# Edits to a 73-residue minibinder against a four helix bundle protein from *Salinimicrobium marinum*

The target was a four helix bundle protein from *Salinimicrobium marinum*; the sequence may be one domain of it.

Target sequence: MSDWSSTIKRRQVHNFQNLKIWQKAMDIAEQTYLTSSEFPKQEKYGLTDQIRRSAVSVPSHIAEGAVRNTDGEFRNFFGIASGSSKELLSQMILSHRLNMISKDKI

Starting binder sequence: MDELIAEILTLIDAIHMARLGLDPDTVEVEYDADERTYYLFIPGREQIPMANTSEGIYALLDEGEEIIDELAQ

Predicted complex (target, then binder):
């Protein structure tokens, strides 16, 4: 049984770490750090930095939205998380198109 | 990389469902062959028509125009 949607909407959730959506976002952030560690070193302050910022933003705003008391604030923070997740997707696709992780480095 | 992109897409869908207050485990989808339309049933709400699977869900989130274009690839 999922424990995220109905409970979150109707009350503040003080333990956001039990939320499946937050756990997934944290897993994705971890994988993003691992994947981007293989990016070329010249990207340290470029795509590597940007993609990691996007990846961390997702679970951060999920956690913030989950502890809010109003539906408006909840929707606002989850909207920011939605935008950050789409930004992450775009950046990950770009890294793939640019062969940021060559077959030789895998 | 392909697996991570798929995981990100799944997360995007989950965030959209959460913004609507939907639990993916409680939402039912039915197909009406006469109308060639998928219908979304949400407990406590009336039947919601869907044009397609994920496109219909995104249209219900008021972000569907731009997301539909992306999903139509």
């Amino acid at each position: 049984m999922s424990d995220w949607s109905s409970t979150i909407k109707r009350r503040q959730v003080h333990n956001f770490q039990n939320l499946k959506i937050w756990q997934k976002a944290m897993d994705i952030a971890e994988q993003t750090y691992l994947t981007s560690s293989e990016f070329p070193k010249q990207e340290k302050y470029g795509l590597t930095d940007q993609i990691r910022r996007s990846a961390v933003s997702v679970p951060s705003h999920i956690a913030e939205g989950a502890v809010r008391n109003t539906d408006g604030e909840f929707r606002n923070f989850f909207g920011i998380a939605s935008g950050s997740s789409k930004e992450l997707l775009s950046q990950m696709i770009l890294s793939h198109r640019l062969n940021m992780i060559s077959k030789d480095k895998i | 990389m392909d697996e991570l992109i798929a995981e990100i897409l799944t997360l995007i869908d989950a965030i959209h469902m959460a913004r609507l207050g939907l639990d993916p485990d409680t939402v039912e989808v039915e197909y009406d062959a006469d109308e060639r339309t998928y219908y979304l049933f949400i407990p406590g709400r009336e039947q919601i028509p869907m044009a397609n699977t994920s496109e219909g869900i995104y249209a219900l989130l008021d972000e569907g125009e731009e997301i539909i274009d992306e999903l139509a690839q």

Structures and effects on binding alike were computed from models and interface scores; none was measured by experiment.

## Leu9Phe

The first reference was the starting binder, to be replaced only by a variant predicted to be better. This step changed Leu9, in the binder's first helix. The starting binder had no dependable modelled placement on the target, so the old contacts of Leu9 could not be read. The Leu9Phe variant was predicted to show essentially unchanged binding, and the reference stayed. Phe9 had no dependable placement either, so the contacts offered no explanation.

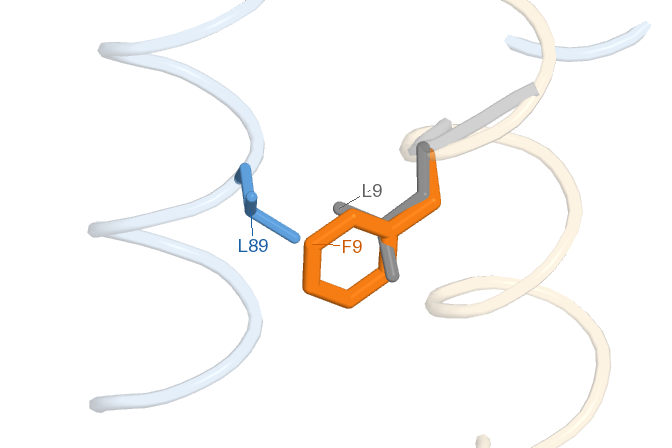
Leu9Phe in close-up, with the old side chain in gray, the new one in orange and the target's Leu89 in blue. Throughout, dashed lines are the polar contacts of just the one model drawn; the description keeps to bonds found in a majority of the models.

## Ile8Thr, Leu11Val and Gly21Ala

Three swaps were made together: Ile8Thr and Leu11Val in the first helix, and Gly21Ala in the loop after it. Their old contacts were again unreadable. Judged against the reference, the trio was predicted to confer almost no change in binding, and it was not kept. In the variant's model, Thr8 lay against the target's Leu89 and Met92, and Val11 against its Lys24 and Ile28, while Ala21 had no steady contact. With no earlier placement to compare, the result could not be traced to any one swap.

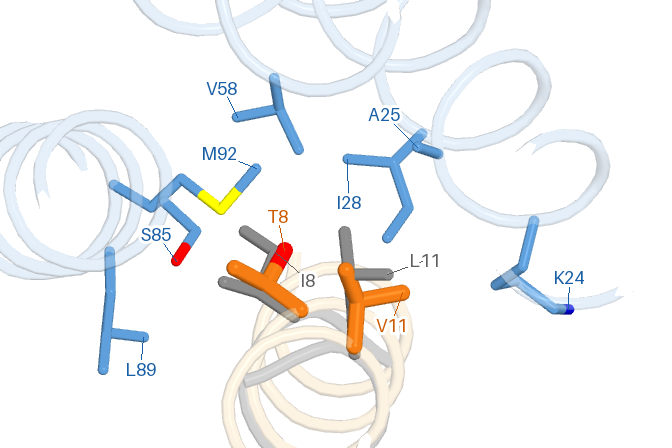
Ile8Thr and Leu11Val in close-up, with target residues Lys24, Ala25, Ile28, Val58, Ser85, Leu89 and Met92.

## Pro43Lys, Glu55Ala and Glu63Lys

This step combined Pro43Lys in a loop with Glu55Ala and Glu63Lys in the binder's second helix. No old contacts could be read. Taken together, the three swaps may well bind the target far more tightly than the reference, according to the prediction, and all three were carried forward. None of the new side chains held a steady contact with the target. The swaps made the binder less acidic, so any benefit was probably indirect, but the contacts do not explain it and the credit cannot be divided.

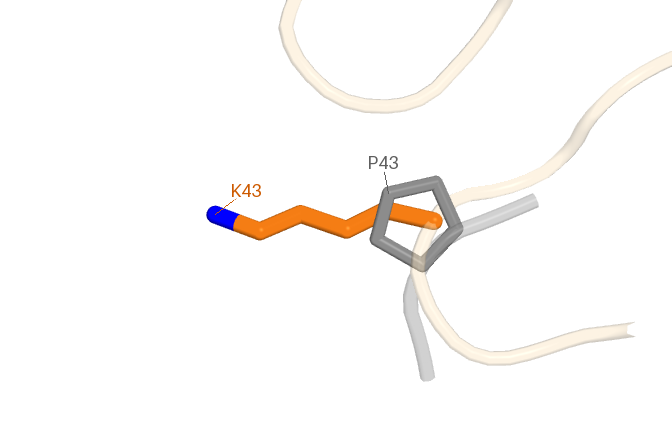
Pro43Lys in close-up, with the old binder laid onto the new pose and no target residue close enough to be drawn.

## Glu7Tyr, Ile12Asn and Val27Glu

In the new reference, Glu7 formed a salt bridge with the target's Lys24 and lay against its Ile28. Ile12, one helix face along, packed against the target's Ser85, Lys86 and Leu89. Val27, in the first strand, touched nothing steadily. Swapping all three appeared strongly detrimental to predicted binding, and the reference stayed. Tyr7 kept contact with Lys24 and Ile28 and gained a hydrogen bond to the target's Asp27, but the salt bridge was gone. Asn12 held only Ser85, partly through a hydrogen bond, and Glu27 made no contact. The binder also shifted. Loss of charge pairing at 7 and of greasy contact at 12 may both have contributed.

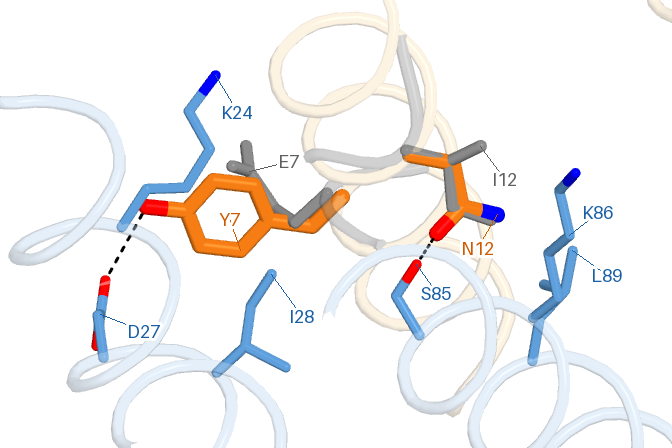
Glu7Tyr and Ile12Asn in close-up, with target residues Lys24, Asp27, Ile28, Ser85, Lys86 and Leu89.

## Arg19Asn, Asp25Gln and Val29Trp

Arg19, near the end of the first helix, lay against the target's Phe78 and Gly79. Asp25, in the following loop, met the target's His14 and Leu19, and Val29 in the first strand only grazed its Lys24. The triple variant was predicted to show poorer binding than the reference, which was retained. Asn19 kept only Phe78 and Gln25 only Leu19, whereas Trp29 spread over the target's Lys20, Ile21 and Lys24. The pose moved, and Leu11 and Ile15 lost their contacts with Val58 and Phe78. The large new aromatic surface apparently did not make up for losses elsewhere.

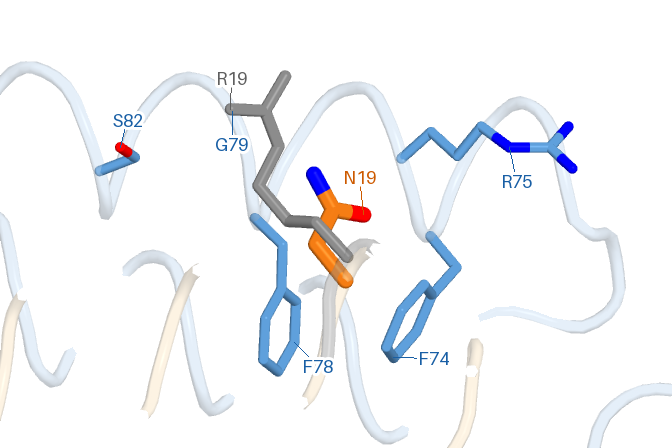
Arg19Asn in close-up, with target residues Phe74, Arg75, Phe78, Gly79 and Ser82.

## Leu9Met, Leu11Met and Pro24Ala

Leu9 had only a marginal contact with the target's Leu89. Leu11 packed against its Lys24, Ala25, Ile28 and Val58, and Pro24, in the loop, against its His14, Leu19 and Phe74. Judged against the reference, this combination was predicted to confer much weaker binding and was dropped. Met9 packed more fully on Leu89, and Met11 kept most of its neighbors while adding Ser85. Ala24 touched nothing steadily. Its smaller side chain is a plausible source of the loss, though the swaps were not separated.

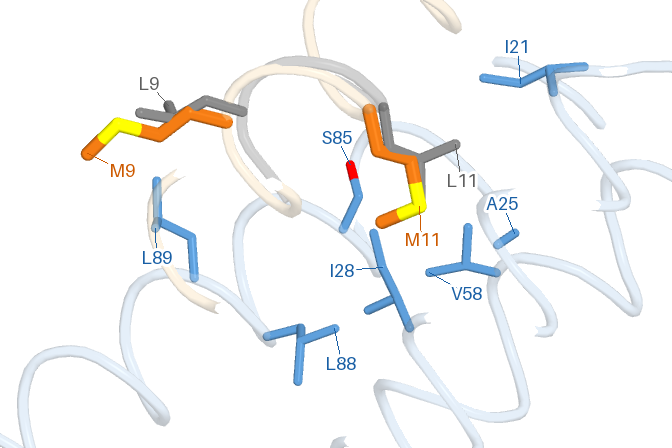
Leu9Met and Leu11Met in close-up, with target residues Ile21, Ala25, Ile28, Val58, Ser85, Leu88 and Leu89.

## Leu9Pro, Asp25Glu and Glu28Asp

Here Leu9, with its slight touch on the target's Leu89, became proline. Asp25, beside the target's His14 and Leu19, became Glu, and Glu28, in a salt bridge with the target's Lys20, became Asp. The combination may well bind about as tightly as the reference, by prediction; the reference was unchanged. Pro9 packed on Leu89. Glu25 kept both neighbors and added a hydrogen bond to His14, while Asp28 paired with the target's Lys24 instead of Lys20. Keeping an acid at both 25 and 28 probably helped preserve the interface.

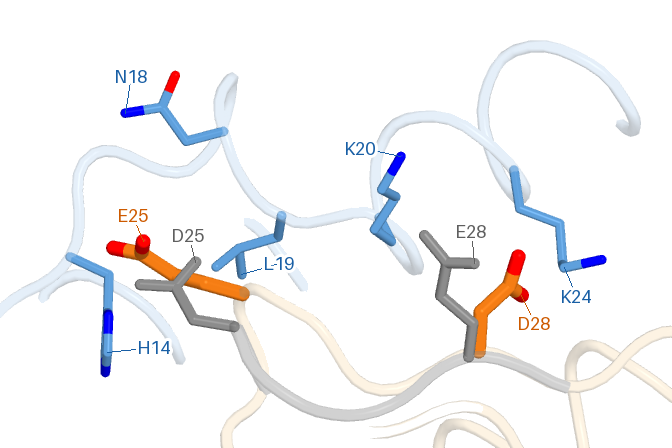
Asp25Glu and Glu28Asp in close-up, with target residues His14, Asn18, Leu19, Lys20 and Lys24.

## Asp23Asn

Asp23, in the loop after the first helix, made a hydrogen bond to the target's His14. Replacing it with Asn appeared highly detrimental to predicted binding, so Asp23 was kept. Asn23 had no steady contact, and nearby Pro24 and Asp25 lost their hold on the target's Phe74 and Leu19. Asn is similar in size but uncharged, which suggests that the negative charge mattered here.

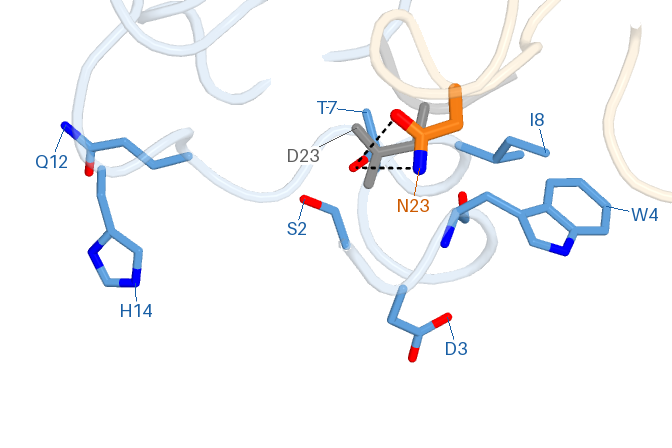
Asp23Asn in close-up, with target residues Ser2, Asp3, Trp4, Thr7, Ile8, Gln12 and His14.

## Ala18Leu

Ala18, late in the first helix, packed against the target's Phe78. The Ala18Leu variant was predicted to show poorer binding, and the reference stood. Leu18 kept Phe78 and added the target's Ile21, yet Thr10 lost a hydrogen bond and Glu30 a salt bridge, both to the target's Lys24. The larger side chain may have gained local contact at the cost of the fit elsewhere.

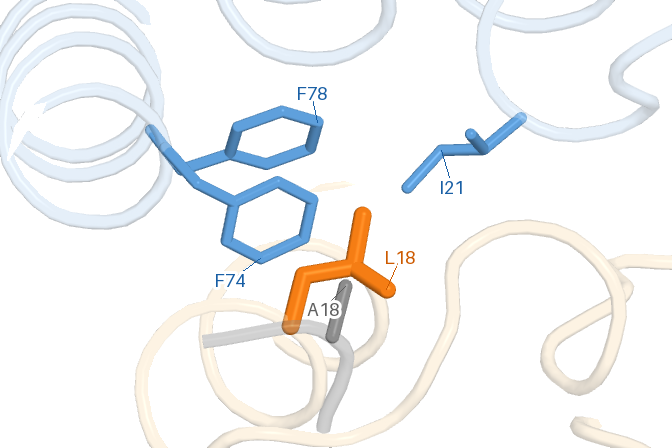
Ala18Leu in close-up, with target residues Ile21, Phe74 and Phe78.

## Leu9Tyr

Leu9 again started from its marginal contact with the target's Leu89. Judged against the reference, Leu9Tyr was predicted to confer severely diminished binding and was not adopted. Tyr9 actually packed on Leu89, and Ile5 gained the target's Ile93, while Asp25 lost Leu19. These modest changes do not explain so large a drop.

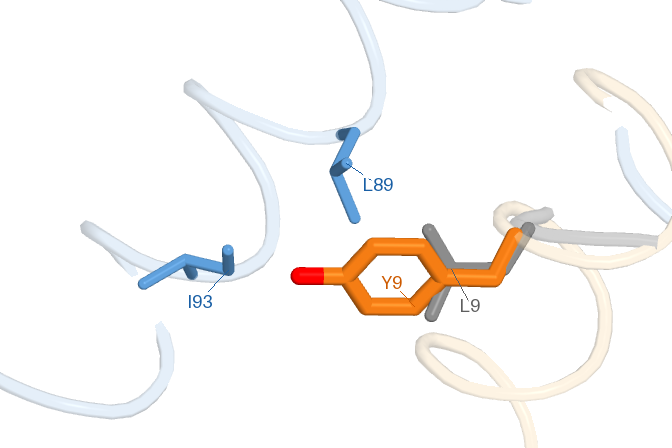
Leu9Tyr in close-up, with target residues Leu89 and Ile93.

## Glu30Thr

Glu30, in the first strand, formed a salt bridge with the target's Lys24. Taken alone, the Glu30Thr variant may well bind about as tightly as the reference, by prediction, and the reference kept its Glu. Thr30 made no steady contact. Glu7 still paired with Lys24, which may be why losing the second acid cost little.

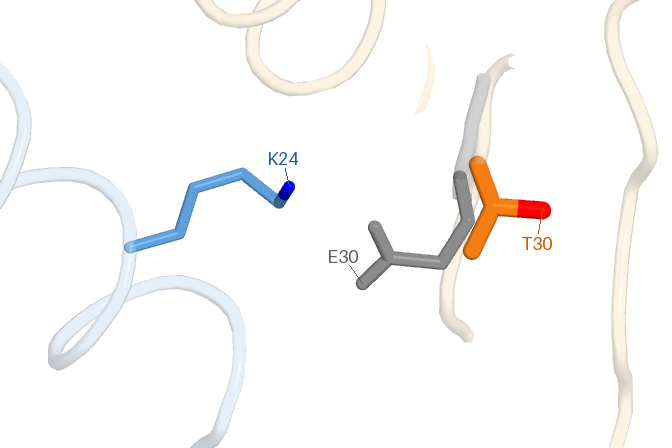
Glu30Thr in close-up, with the target's Lys24.

## Ile8Thr, Leu9Phe and Asp25Ser

Ile8 sat among the target's Ile28, Leu88, Leu89 and Met92, a thoroughly greasy setting. Leu9 grazed Leu89, and Asp25 lay against the target's His14 and Leu19. Changing all three appeared strongly detrimental to predicted binding, and none was kept. The variant had no dependable placement, so its new contacts could not be read. The smaller, more polar Thr8 would be expected to suit those neighbors poorly, but its share of the loss was not isolated.

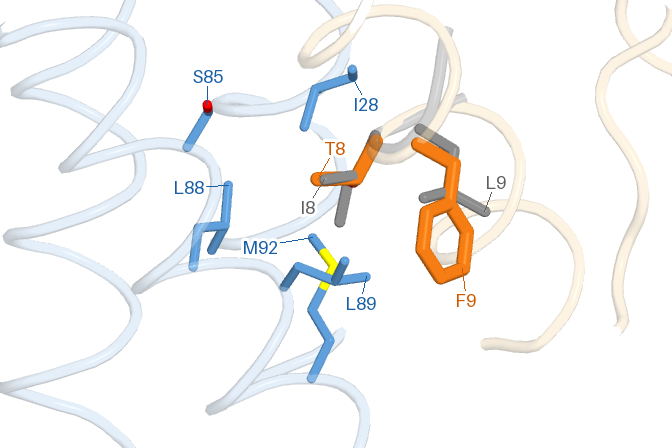
Ile8Thr and Leu9Phe in close-up, with target residues Ile28, Ser85, Leu88, Leu89 and Met92.

## Leu9His, Ile15Phe and Glu28Arg

Ile15, in the middle of the first helix's contact face, packed against the target's Ile62, Phe78, Ala81 and Ser82. Leu9 barely met Leu89, and Glu28 held its salt bridge with the target's Lys20. The triple variant was predicted to show far poorer binding, leaving the reference in place. No dependable placement remained. Arg28 would set like charges near each other at Lys20, one likely contributor among three.

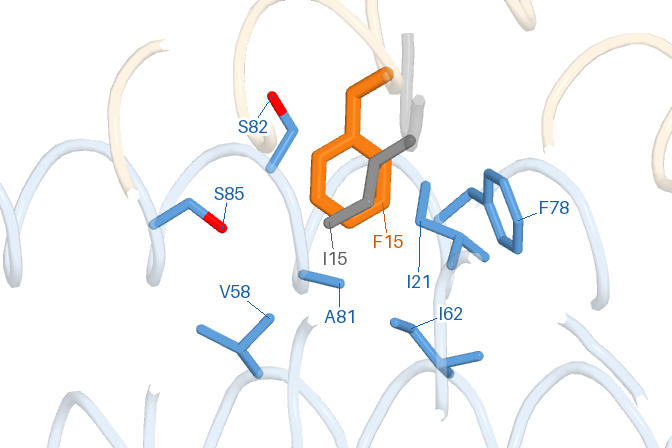
Ile15Phe in close-up, with target residues Ile21, Val58, Ile62, Phe78, Ala81, Ser82 and Ser85.

## Leu4Phe

Leu4, near the start of the first helix, packed against the target's Ile28, Gln31 and Met92. Judged against the reference, Leu4Phe was predicted to confer almost no change in binding, and Leu4 was retained. Phe4 kept all three neighbors and added the target's Thr32. Both side chains are hydrophobic, which probably explains the tolerance.

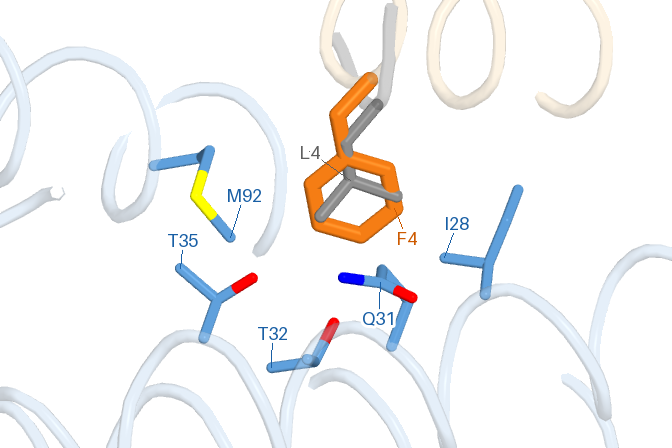
Leu4Phe in close-up, with target residues Ile28, Gln31, Thr32, Thr35 and Met92.

## Ile8Phe, Ala18Val and Pro24Tyr

This step altered Ile8 in its greasy setting of Ile28, Leu88, Leu89 and Met92, Ala18 against the target's Phe78, and Pro24 against its His14, Leu19 and Phe74. Together the swaps may well bind the target much less tightly than the reference, by prediction, and they were dropped. Phe8 lost Met92 but gained Ser85, Val18 added Phe74, and Tyr24 merely brushed Lys20 and Ile21. Added bulk at three places may have disturbed the fit, but no single swap can be blamed.

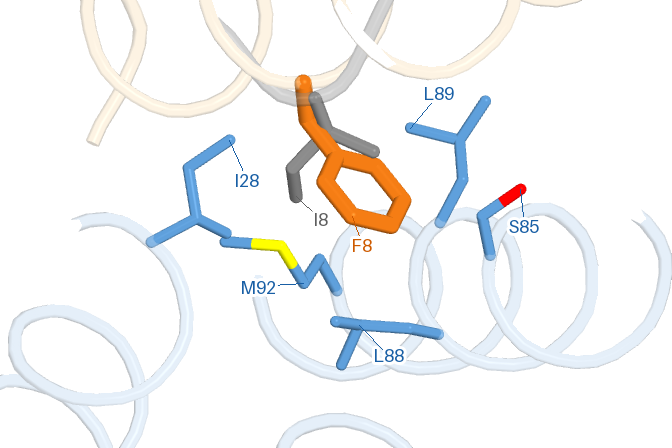
Ile8Phe in close-up, with target residues Ile28, Ser85, Leu88, Leu89 and Met92.

## Asp23Arg

Asp23 still carried its hydrogen bond to the target's His14. Asp23Arg appeared highly detrimental to predicted binding, and the Asp remained. The variant had no dependable placement. Arg reverses the charge and is much larger, and the result agrees with the loss predicted for Asn at this position.

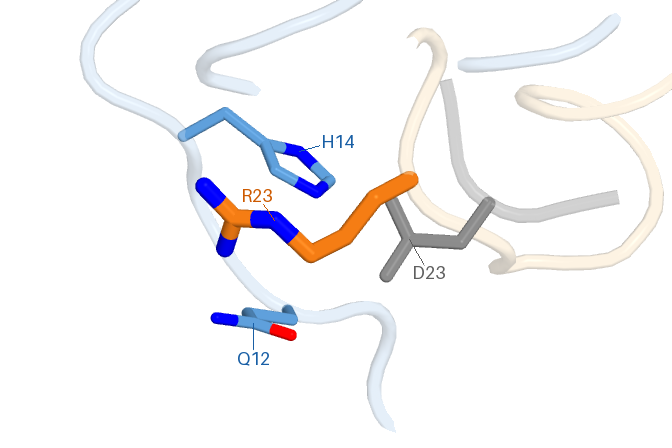
Asp23Arg in close-up, with the variant laid onto the earlier design's pose and target residues Gln12 and His14.

## Ile12Val

Ile12 packed against the target's Ser85, Lys86 and Leu89. The Ile12Val variant was predicted to show poorer binding, and Ile12 was kept. Val12 held Ser85 and Lys86 but lost Leu89. The shorter side chain probably filled the space less well.

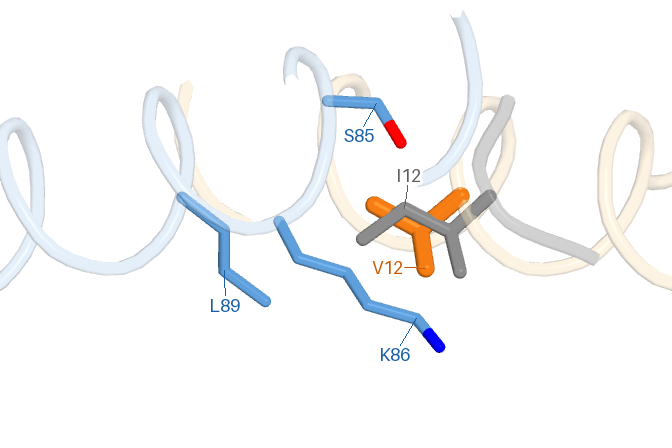
Ile12Val in close-up, with target residues Ser85, Lys86 and Leu89.

## Leu20Asn

Leu20, near the end of the first helix, had no steady contact with the target. Judged against the reference, Leu20Asn was predicted to confer greatly improved binding, and it was carried forward. Asn20 did not touch the target either, but the pose shifted: Ala18 and Pro24 gained the target's Trp4, and Asp25 gained Lys20, while Thr10 lost its hydrogen bond to Lys24. A polar side chain may suit a position away from the interface better than a greasy one, though the contacts do not prove this.

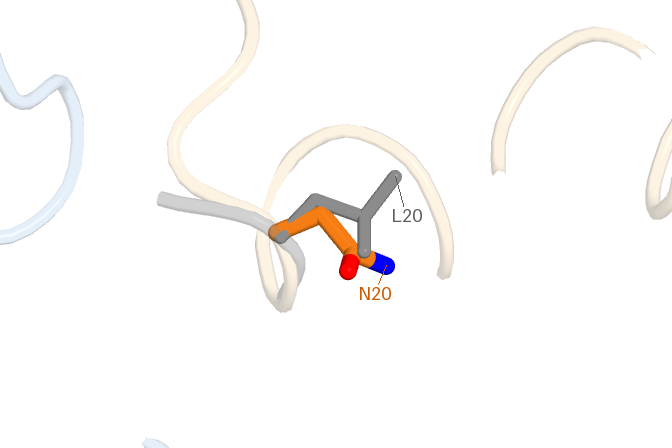
Leu20Asn in close-up, with no target residue close enough to be drawn.

## Arg45Glu

Arg45, in the third strand, made no steady contact with the target. Taken alone, the Arg45Glu variant may well bind far less tightly than the reference, by prediction, and Arg45 was retained. Glu45 touched nothing steadily either. The swap reversed a charge, but the contacts do not show why that mattered.

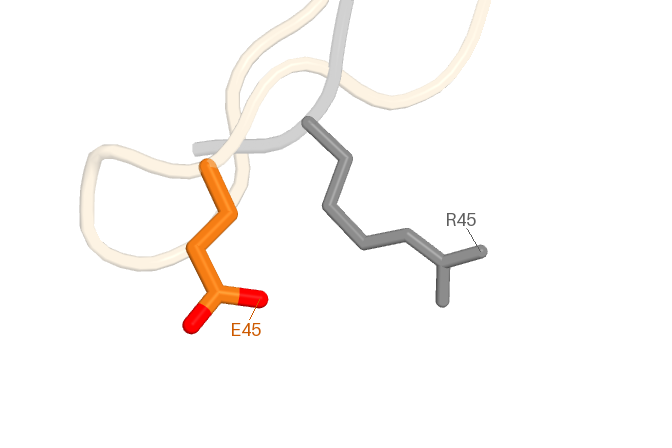
Arg45Glu in close-up, with the old binder laid onto the new pose and no target residue close enough to be drawn.

## The best design

The best predicted design carried Pro43Lys, Glu55Ala, Glu63Lys and Leu20Asn, and was predicted to bind far better than the start.

Final binder sequence: MDELIAEILTLIDAIHMARNGLDPDTVEVEYDADERTYYLFIKGREQIPMANTSAGIYALLDKGEEIIDELAQ

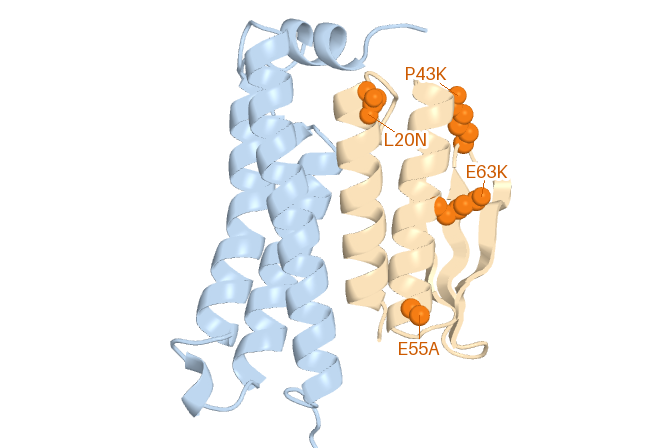
The whole final complex, with the target in pale blue, the binder in pale orange and the side chains that differ from the start as orange spheres.

## What this target wants from a binder

The predictions favor a first helix with a continuous hydrophobic face. Leu4, Ile5, Ile8, Leu11, Ile12 and Ile15 meet a greasy target surface that includes Ile28, Val58, Ile62, Phe78, Leu88, Leu89 and Met92. Position 12 gives the clearest lesson: even Val was predicted to be worse than Ile. Position 4 accepted Phe. Position 9 is less clear, since Tyr was strongly disfavored while Phe, tried in the starting binder, changed little.

Near the end of that helix, a small residue is favored at 18, where Ala fits beside the target's Trp4 and Phe78 and Leu was predicted to be worse. Acids suit the region around the target's lysines. Glu7 pairs with Lys24, although its value was tested only in combination, and Glu30 appeared dispensable. Asp23 should stay, because both Asn and Arg were strongly disfavored, even though it has no steady contact in the final model. Pro24 is probably worth keeping, but it was never tested alone.

Residues away from the interface deserve equal care. Asn at 20 was strongly favored and Glu at 45 strongly disfavored, though neither touches the target. The predictions therefore advise against trimming the greasy face, crowding position 18, removing the acid at 23, or judging a swap by its direct contacts alone.